# Mutating a minibinder against a bacterial HIT domain-containing protein

The target is a bacterial HIT domain-containing protein.

Target sequence: MKNCVFCQISRNQIKDPYRIIYSDKKYLAMLVLHPQTRGHFIVFPKSHFSNIKELENKEQFFRLVIKLAEEKTKRMRAPAYVLKLNNNVYLLDKDTMHVGHIHAHVIPMYSKEDLKRKPKQIPKKELSNIKKALISR

Starting binder sequence: DDDDDEDDEEFLRRHPAARELFEAIKRAAEEVFGIERLRIEIEHDKTTLIITFKRLSLLGFRFELPPDFK

Predicted starting complex, target first:
């Protein structure tokens, strides 16, 4: 848990002002460092859960995910989005690198080519500009 | 007639945790959008559930997106 980067961000132990686009008492959303598309972000509970089964109120979590996806992708002028959540990956292979803090990806889609686009890192200045577009007003 | 031999139903029956997750996501989407305006597509393997939402009102032609079309 102390080694989980998502827990550290949730406790304000990591300074990353360019990526947080939503925060409330239970949940956080932030832009990813290696987006598949412009505006790709994740949503996660501030409490550490390694398996989605452990999340007490799954409907509340996904309601937030969908509301943020609609709002944020509209601001990015994306006509569609993909929601992605990896569940129980460690059950298939112990070589998985993640601690398993549950998070849902929201991936804006601008064209069919985006479905197969590979994630790549973008500059911090671009992340900051995207954040401003997603939180203004 | 390509009903996909009901692979999604069989997958969800064999994996009650995935079924619970899918139902939670479906109810959340229905609350936000209403059932008649949304097509939800799923993809799965043993570890991954991918859900794609189709937003019909942005296409300018109010039409259904059937799972297959020739």
């Amino acid at each position: 848990m102390k080694n989980c980067v998502f827990c550290q961000i949730s406790r304000n132990q990591i300074k990353d002002p360019y990526r947080i686009i939503y925060s409330d008492k239970k949940y956080l959303a932030m832009l990813v460092l290696h987006p598949q598309t412009r505006g790709h972000f994740i949503v996660f509970p501030k409490s550490h859960f390694s398996n989605i089964k452990e999340l007490e109120n799954k409907e509340q979590f996904f309601r937030l995910v969908i509301k943020l996806a609609e709002e944020k992708t509209k601001r990015m002028r994306a006509p569609a989005y993909v929601l992605k959540l990896n569940n129980n990956v460690y059950l298939l292979d112990k070589d998985t690198m993640h601690v398993g803090h549950i998070h849902a990806h929201v991936i804006p889609m601008y064209s069919k080519e985006d479905l197969k686009r590979k994630p790549k890192q973008i500059p911090k200045k671009e992340l900051s500009n995207i954040k401003k577009a997603l939180i203004s007003r | 007639d390509d009903d996909d031999d009901e692979d999604d139903e069989e997958f969800l029956r064999r994996h009650p945790a995935a079924r619970e997750l899918f139902e939670a996501i479906k109810r959340a989407a229905e609350e936000v959008f209403g059932i008649e305006r949304l097509r939800i597509e799923i993809e799965h393997d043993k570890t991954t559930l991918i859900i794609t939402f189709k937003r019909l009102s942005l296409l300018g032609f109010r039409f259904e997106l059937p799972p297959d079309f020739k």

All structures and effects described here come from comparing computed models, not from measurement.

## E30R

Binder Glu30 lies in helix 2. The starting design, our first reference, cannot be placed reliably on the target, so its contacts are unknown. In the computational screen, E30R is predicted to leave binding about unchanged. The placement remains uncertain after this charge reversal, and the mutation is dropped.

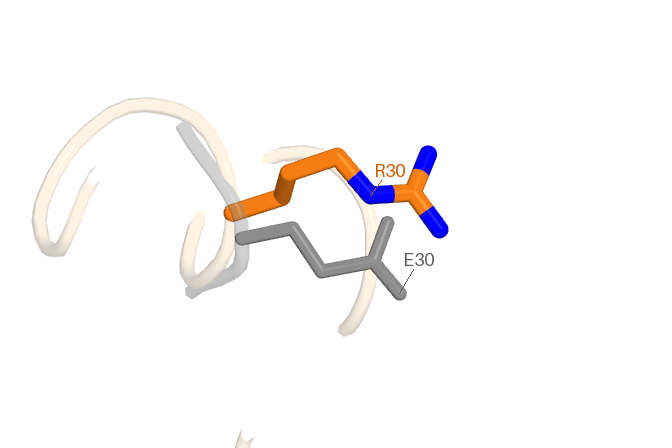
The binder's E30R site, with the old side chain gray and the new one orange; target residues, otherwise blue, are too distant to appear. The close-ups each come from a single predicted structure, whose polar contacts are dashed; the discussion ignores those that don't recur across predictions.

## P66Y

Binder Pro66, in strand 3, likewise has no assignable contacts. The binder with P66Y is predicted to outbind the reference by a wide margin. Tyr66 rests against target Lys84, Asn86 and Val89 and forms a backbone hydrogen bond with target Leu85. Proline lacks an amide hydrogen, so replacing it probably helps strand 3 pair with the target's strand, while the ring adds contact surface. This design becomes the reference.

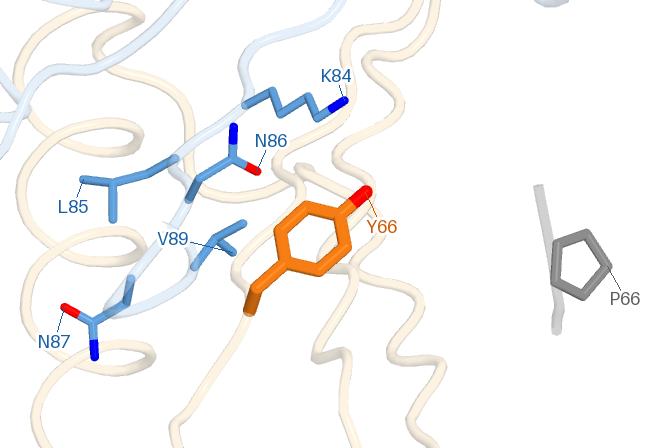
P66Y, with the old binder laid onto the new pose, beside target Lys84, Leu85, Asn86, Asn87 and Val89.

## A17L+P67G+K70N

Binder Ala17, in helix 2, grazes target Lys53. In the binder's terminal loop, Pro67 brushes target Asn87 and Lys70 has no lasting contact. Once these mutations are introduced, predicted binding becomes tighter.

Leu17 lies against target Ile52 and Lys53, and more of its helix engages: binder Glu20 meets target Lys58, and binder Ala24 meets target Glu59 and Phe62. Gly67 only skims the target, Asn70 stays free, and Tyr66 loses target Asn86. The larger hydrophobic side chain at 17 is a plausible cause, although this design does not isolate it. All three mutations are carried forward.

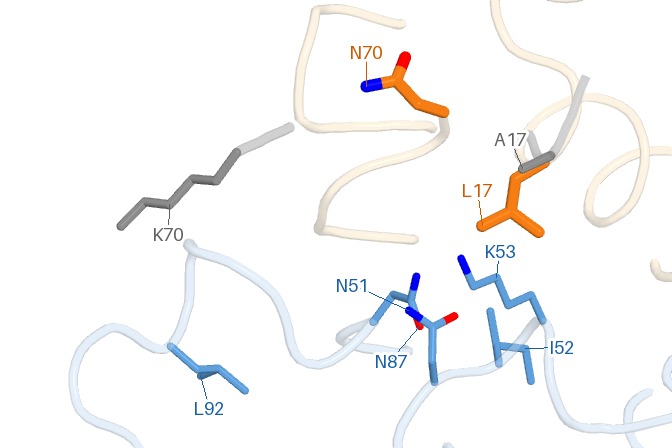
A17L and K70N, shown with target Asn51, Ile52, Lys53, Asn87 and Leu92.

## F63M

Binder Phe63, in strand 3, sits against target Phe62 and Leu83. Versus the reference, the F63M variant is predicted to be about an equally good binder. Met63 reaches the same partners, though binder Ala24 loses target Phe62. A flexible hydrophobic chain seems to serve this patch as well as a ring. The reference stays.

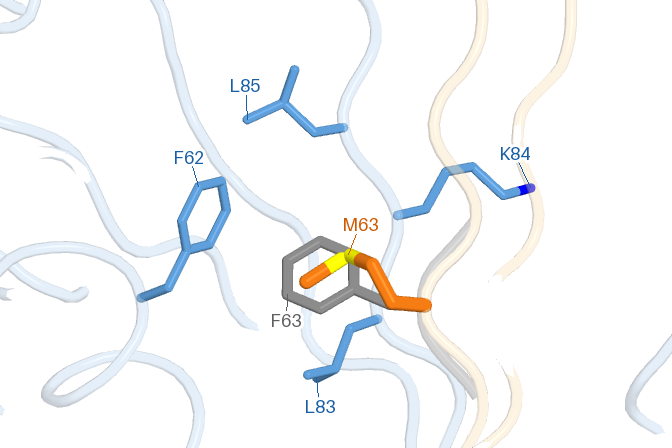
F63M beside target Phe62, Leu83, Lys84 and Leu85.

## G60L+F63M

Binder Gly60, in strand 3, makes glancing contact with target Ala80 and Tyr81, while binder Phe63 meets target Phe62 and Leu83. The predicted consequence of G60L+F63M for complex formation is a large gain.

Since F63M alone changes little, the gain points to Leu60, by itself or together with Met63. The contacts do not explain it. Leu60 only brushes target Glu70 and Tyr81, Met63 keeps the old partners, and some interactions vanish, including a salt bridge from binder Arg55 to target Glu70. Both mutations enter the reference.

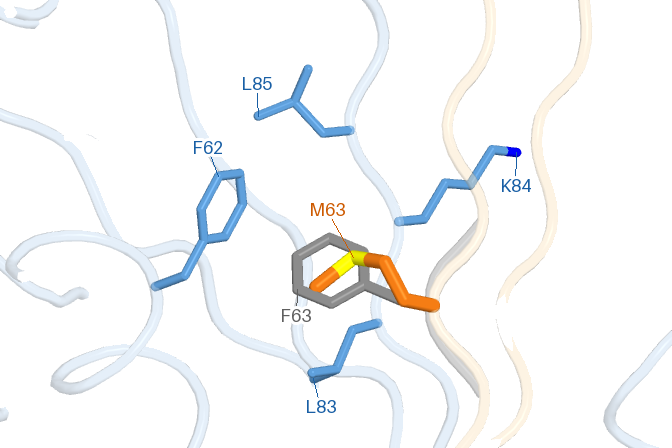
The F63M site of G60L+F63M, with target Phe62, Leu83, Lys84 and Leu85.

## E20R+E31D+F33A

In binder helix 2, Glu20 forms a salt bridge with target Lys58, Glu31 leans on target Arg63, and Phe33 covers target Ile66 and Glu70. The screen predicts that this combination weakens binding greatly.

Arg20 has no stable contact and Ala33 no longer reaches Ile66. Binder Phe61 and Leu65 also lose target Ile66 and Leu85, respectively. Asp31 gains a salt bridge with Arg63 but approaches the like-charged target Glu59. Lost charge pairing at 20 and lost hydrophobic bulk at 33 may both contribute. The design is set aside.

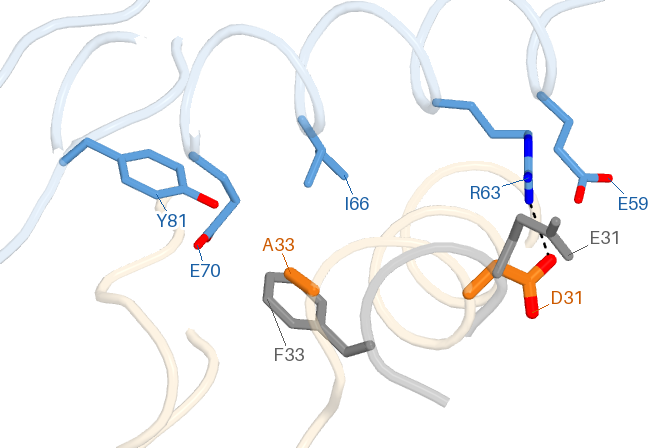
F33A and E31D with target Glu59, Arg63, Ile66, Glu70 and Tyr81.

## E31R+R55F

Binder Glu31 contacts target Arg63, whereas binder Arg55, in strand 2, now has no persistent target partner. The binder with E31R+R55F is predicted to underperform the reference. Arg31 still touches Arg63, bringing positive charges together, and Phe55 does not engage the target. Repulsion is a reasonable explanation, but an effect of Phe55 on the binder itself cannot be excluded. Neither mutation is kept.

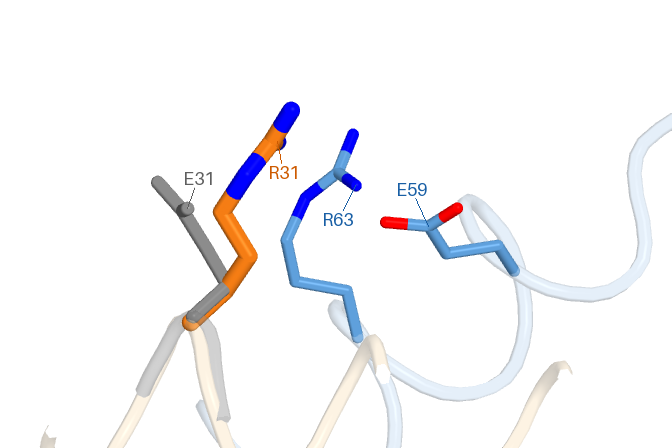
E31R near target Glu59 and Arg63.

## F61W+Y66K

Binder Phe61, in strand 3, nestles among target Ile66, Tyr81 and Leu83. Binder Tyr66 lies on target Lys84 and pairs through its backbone with target Leu85 and Asn87. With both mutations in place, the binder is expected to become much weaker.

Trp61 keeps its neighbors and adds a hydrogen bond to Tyr81. Lys66 retains the backbone pairing but loses contact with Lys84. A lysine probably suits that positive neighbor less well than an aromatic ring does, though the bulkier Trp61 could also carry a cost. The reference stands.

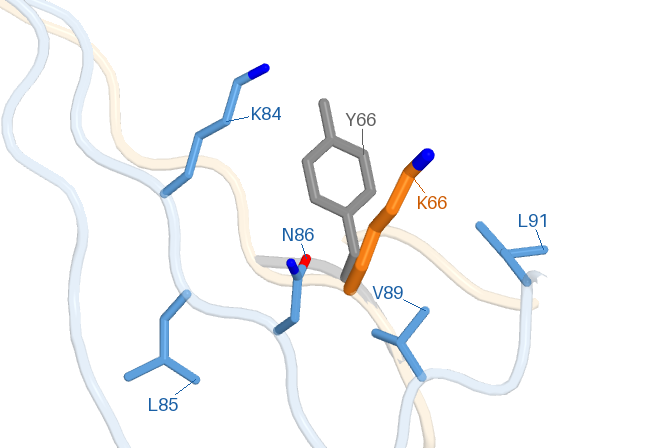
Y66K with target Lys84, Leu85, Asn86, Val89 and Leu91.

## L60V

Binder Leu60 has only faint contact with target Glu70 and Tyr81. Versus the reference, the L60V variant is modelled as the weaker binder. Val60 makes the same faint contacts, so these offer no explanation. Nor does strand preference, since valine generally favors strands. Leu60 is retained.

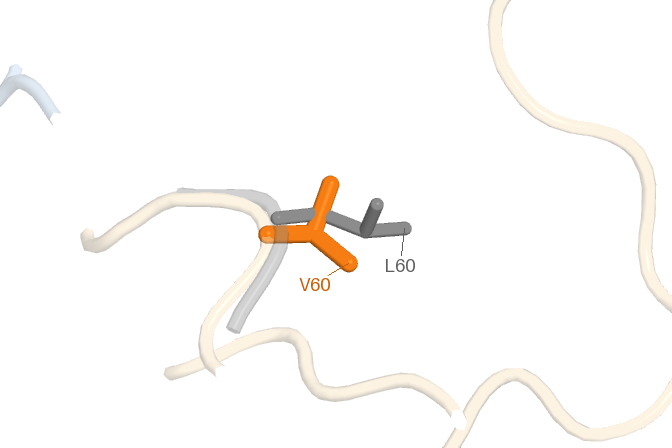
L60V, with no target residue near enough to be drawn.

## F61L+E64D

Binder Phe61 contacts target Ile66, Tyr81 and Leu83. Binder Glu64, further along strand 3, lies across target Val82 and Lys84, with backbone hydrogen bonds to target Leu83 and Leu85. For complex formation, the computed result of F61L+E64D is a loss. Leu61 keeps the same partners, while Asp64 preserves the backbone bonds but loses Val82. Both side chains are smaller, so either may cover the target less fully. The pair is discarded.

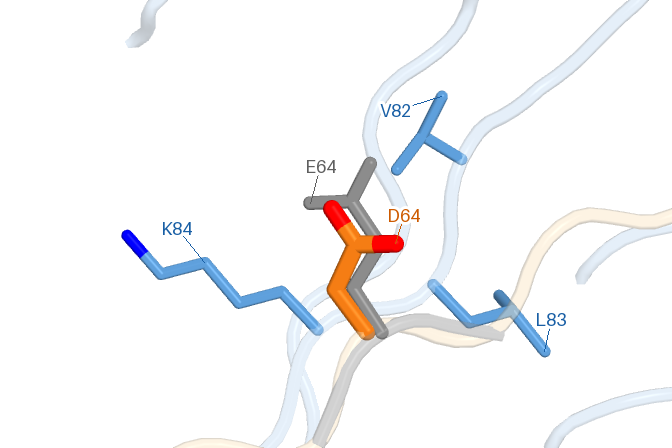
E64D opposite target Val82, Leu83 and Lys84.

## E20D+M63Y+D68N

Binder Glu20 pairs with target Lys58, Met63 touches target Phe62 and Leu83, and the loop residue Asp68 makes a backbone hydrogen bond to target Asn87. In the screen, these mutations are predicted to weaken binding sharply.

Asn68 keeps its bond, and Tyr63 adds target Lys84, which also gains a salt bridge with binder Glu64. Asp20, however, loses Lys58. Aspartate has the same charge as glutamate but may be too short here, and the polar tip of Tyr63 may also suit its hydrophobic site poorly. The reference is unchanged.

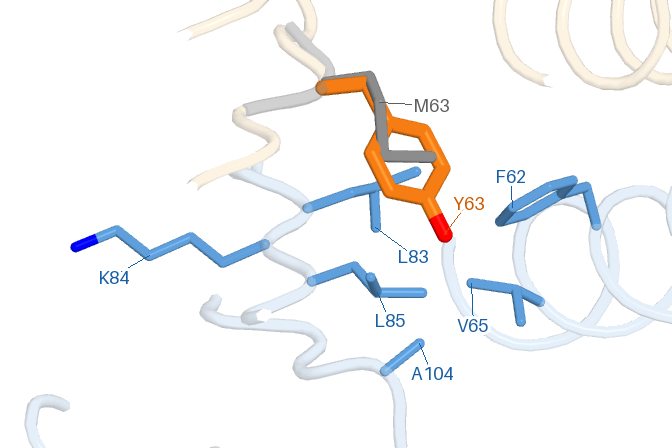
M63Y among target Phe62, Val65, Leu83, Lys84, Leu85 and Ala104.

## L21E+Y66W

Binder Leu21, in helix 2, fits against target Ile52, Lys58 and Phe62, and the ring of binder Tyr66 rests on target Lys84. The binder with L21E+Y66W is predicted to fall far short of the reference.

Glu21 retains only Ile52, and binder Leu17 loses its own contact with that residue. Trp66 keeps the backbone pairing but trades Lys84 for target Asn86 and Val89. Placing a charge in a hydrophobic patch is probably costly, although its share cannot be separated from that of Trp66. Both mutations are dropped.

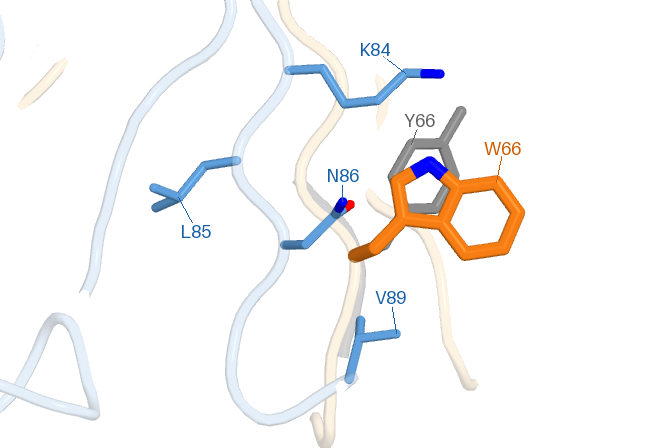
Y66W beside target Lys84, Leu85, Asn86 and Val89.

## E64Y

Binder Glu64 spans target Val82 and Lys84 while its backbone bonds to target Leu83 and Leu85. Once E64Y is introduced, predicted binding is neither appreciably tighter nor weaker. Tyr64 preserves all these interactions, suggesting that reach and backbone pairing matter more here than negative charge. The reference keeps Glu64.

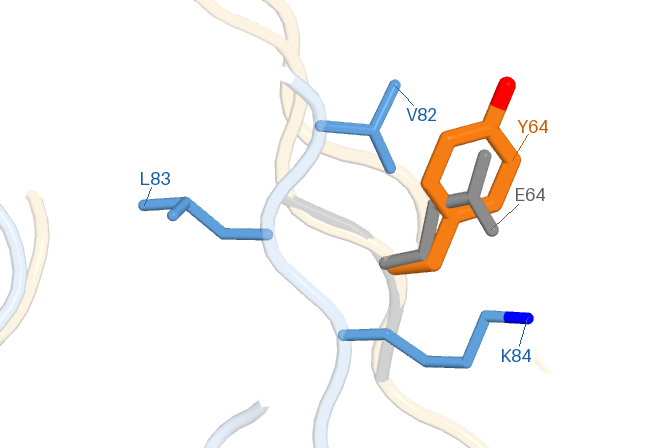
E64Y opposite target Val82, Leu83 and Lys84.

## L17A

This mutation returns binder Leu17, which contacts target Ile52 and Lys53, to the starting alanine. Versus the reference, the L17A variant is predicted to be the weaker binder. Ala17 merely grazes Lys53, and binder Glu20 no longer lies against target Lys58, although binder Asn70 gains a backbone hydrogen bond to Lys53. This single change isolates a benefit from Leu17, which probably helps seat the helix. The leucine stays.

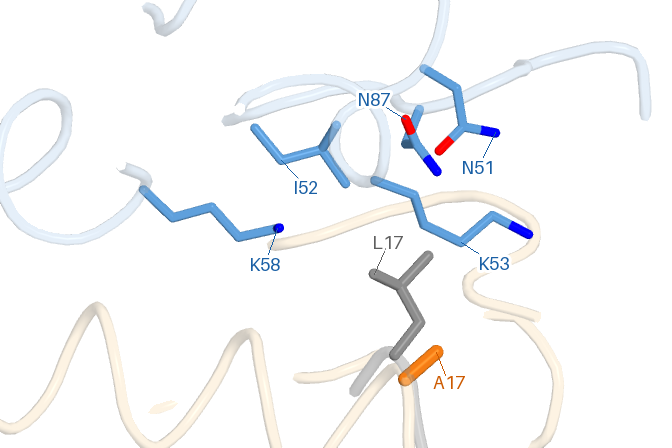
L17A with target Asn51, Ile52, Lys53, Lys58 and Asn87.

## E20V+F61L+E64R

Binder Glu20 bridges to target Lys58, Phe61 meets target Ile66, Tyr81 and Leu83, and Glu64 covers target Val82 and Lys84. The modelled consequence for complex formation is a loss. Val20 touches Lys58 but cannot form a salt bridge, Leu61 keeps its partners, and Arg64 loses Val82 while holding the backbone pairing. Any of these mutations could contribute, including the smaller Leu61 shared with F61L+E64D. None is carried forward.

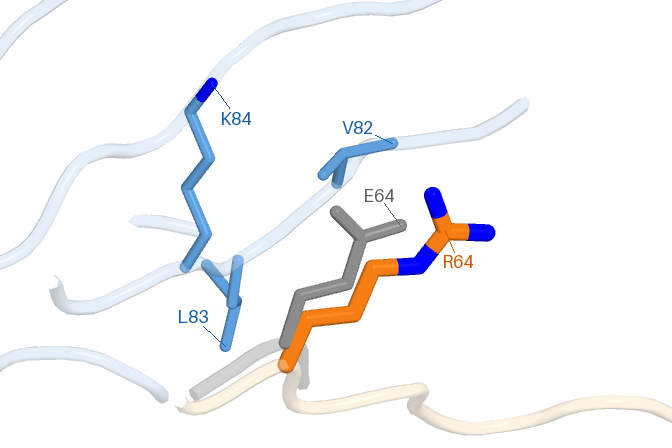
E64R opposite target Val82, Leu83 and Lys84.

## E20K+F33L+T47P

Binder Glu20 pairs with target Lys58, Phe33 touches target Ile66 and Glu70, and the loop residue Thr47 makes no consistent contact. The screen predicts much weaker binding for this combination.

Lys20 disengages, Leu33 loses Ile66, and Pro47 remains off the interface. Binder Tyr66 also shifts from target Lys84 to Val89. The changes at 20 and 33 echo E20R+E31D+F33A and suggest the same causes, though proline could also disturb the loop. The reference holds.

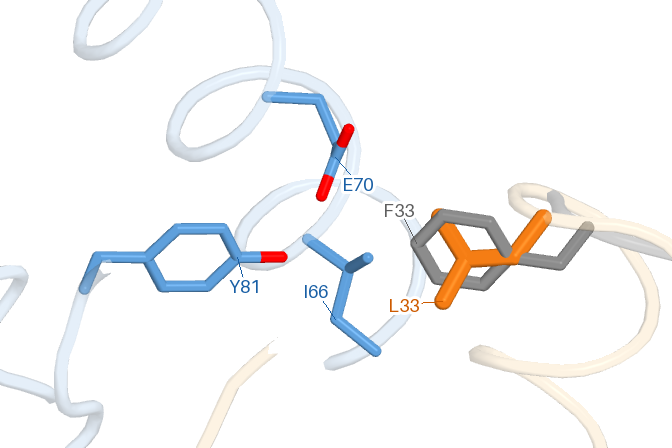
F33L beside target Ile66, Glu70 and Tyr81.

## E31R+L59Y

Binder Glu31 rests on target Arg63, and binder Leu59, in strand 3, has no regular target partner. The binder with E31R+L59Y is predicted to roughly match the reference. Arg31 remains near the like-charged Arg63 but here forms a salt bridge with target Glu59. Tyr59 touches target Ala80 and hydrogen-bonds to the backbone of target Tyr81. These additions may offset the repulsion without yielding a net gain, and the design is not adopted.

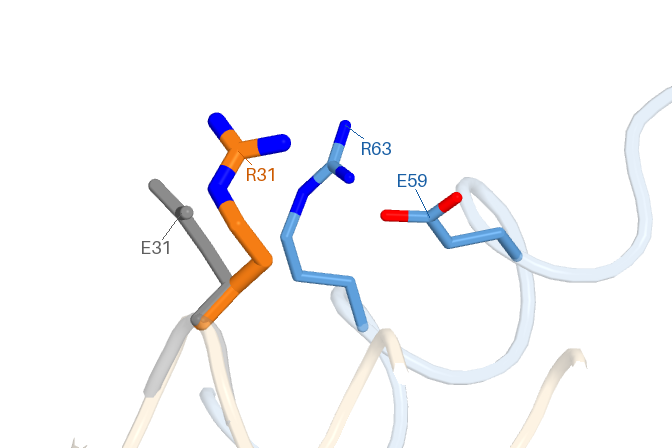
The E31R site of E31R+L59Y, with target Glu59 and Arg63.

## A17L+G60L+F63M+P66Y+P67G+K70N

The best design overall carries these six mutations. It has a confidently modelled interface and is predicted to bind far better than the start.

Final binder sequence: DDDDDEDDEEFLRRHPLARELFEAIKRAAEEVFGIERLRIEIEHDKTTLIITFKRLSLLLFRMELYGDFN

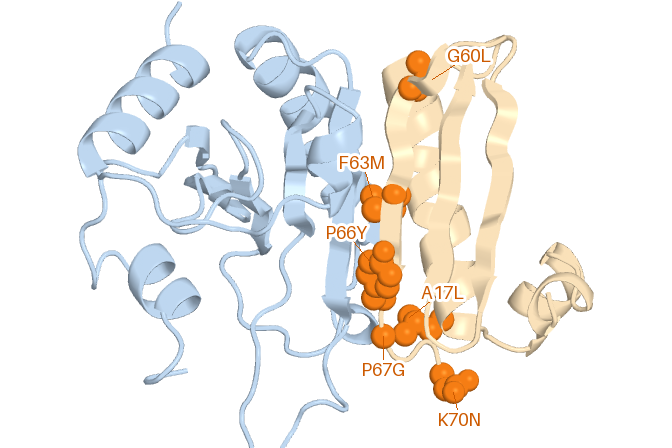
The final complex, with the target pale blue, the binder pale orange and the side chains that differ from the start as orange spheres.

The predictions favor a binder that pairs a strand with target Leu83, Leu85 and Asn87, using the backbones of binder positions 62, 64 and 66. Tyrosine is strongly preferred to proline at 66. Position 64 accepts glutamate or tyrosine, both of which reach target Val82. Binder Phe61 and methionine or phenylalanine at 63 cover the hydrophobic surface around target Phe62, Ile66 and Leu83. At binder position 60, leucine is favored over glycine and valine, for reasons the contacts do not reveal.

Along binder helix 2, the models favor hydrophobic Leu17 and Leu21 near target Ile52, Glu20 reaching target Lys58, and Phe33 against target Ile66. Of these, only Leu17 is tested alone.

The predictions argue against proline at binder position 66 and alanine at 17. With less certainty, because the mutations come in groups, they also discourage a charge at 21, a shorter or non-acidic residue at 20, smaller side chains at 33, 61 or 64, and lysine or tryptophan in place of Tyr66.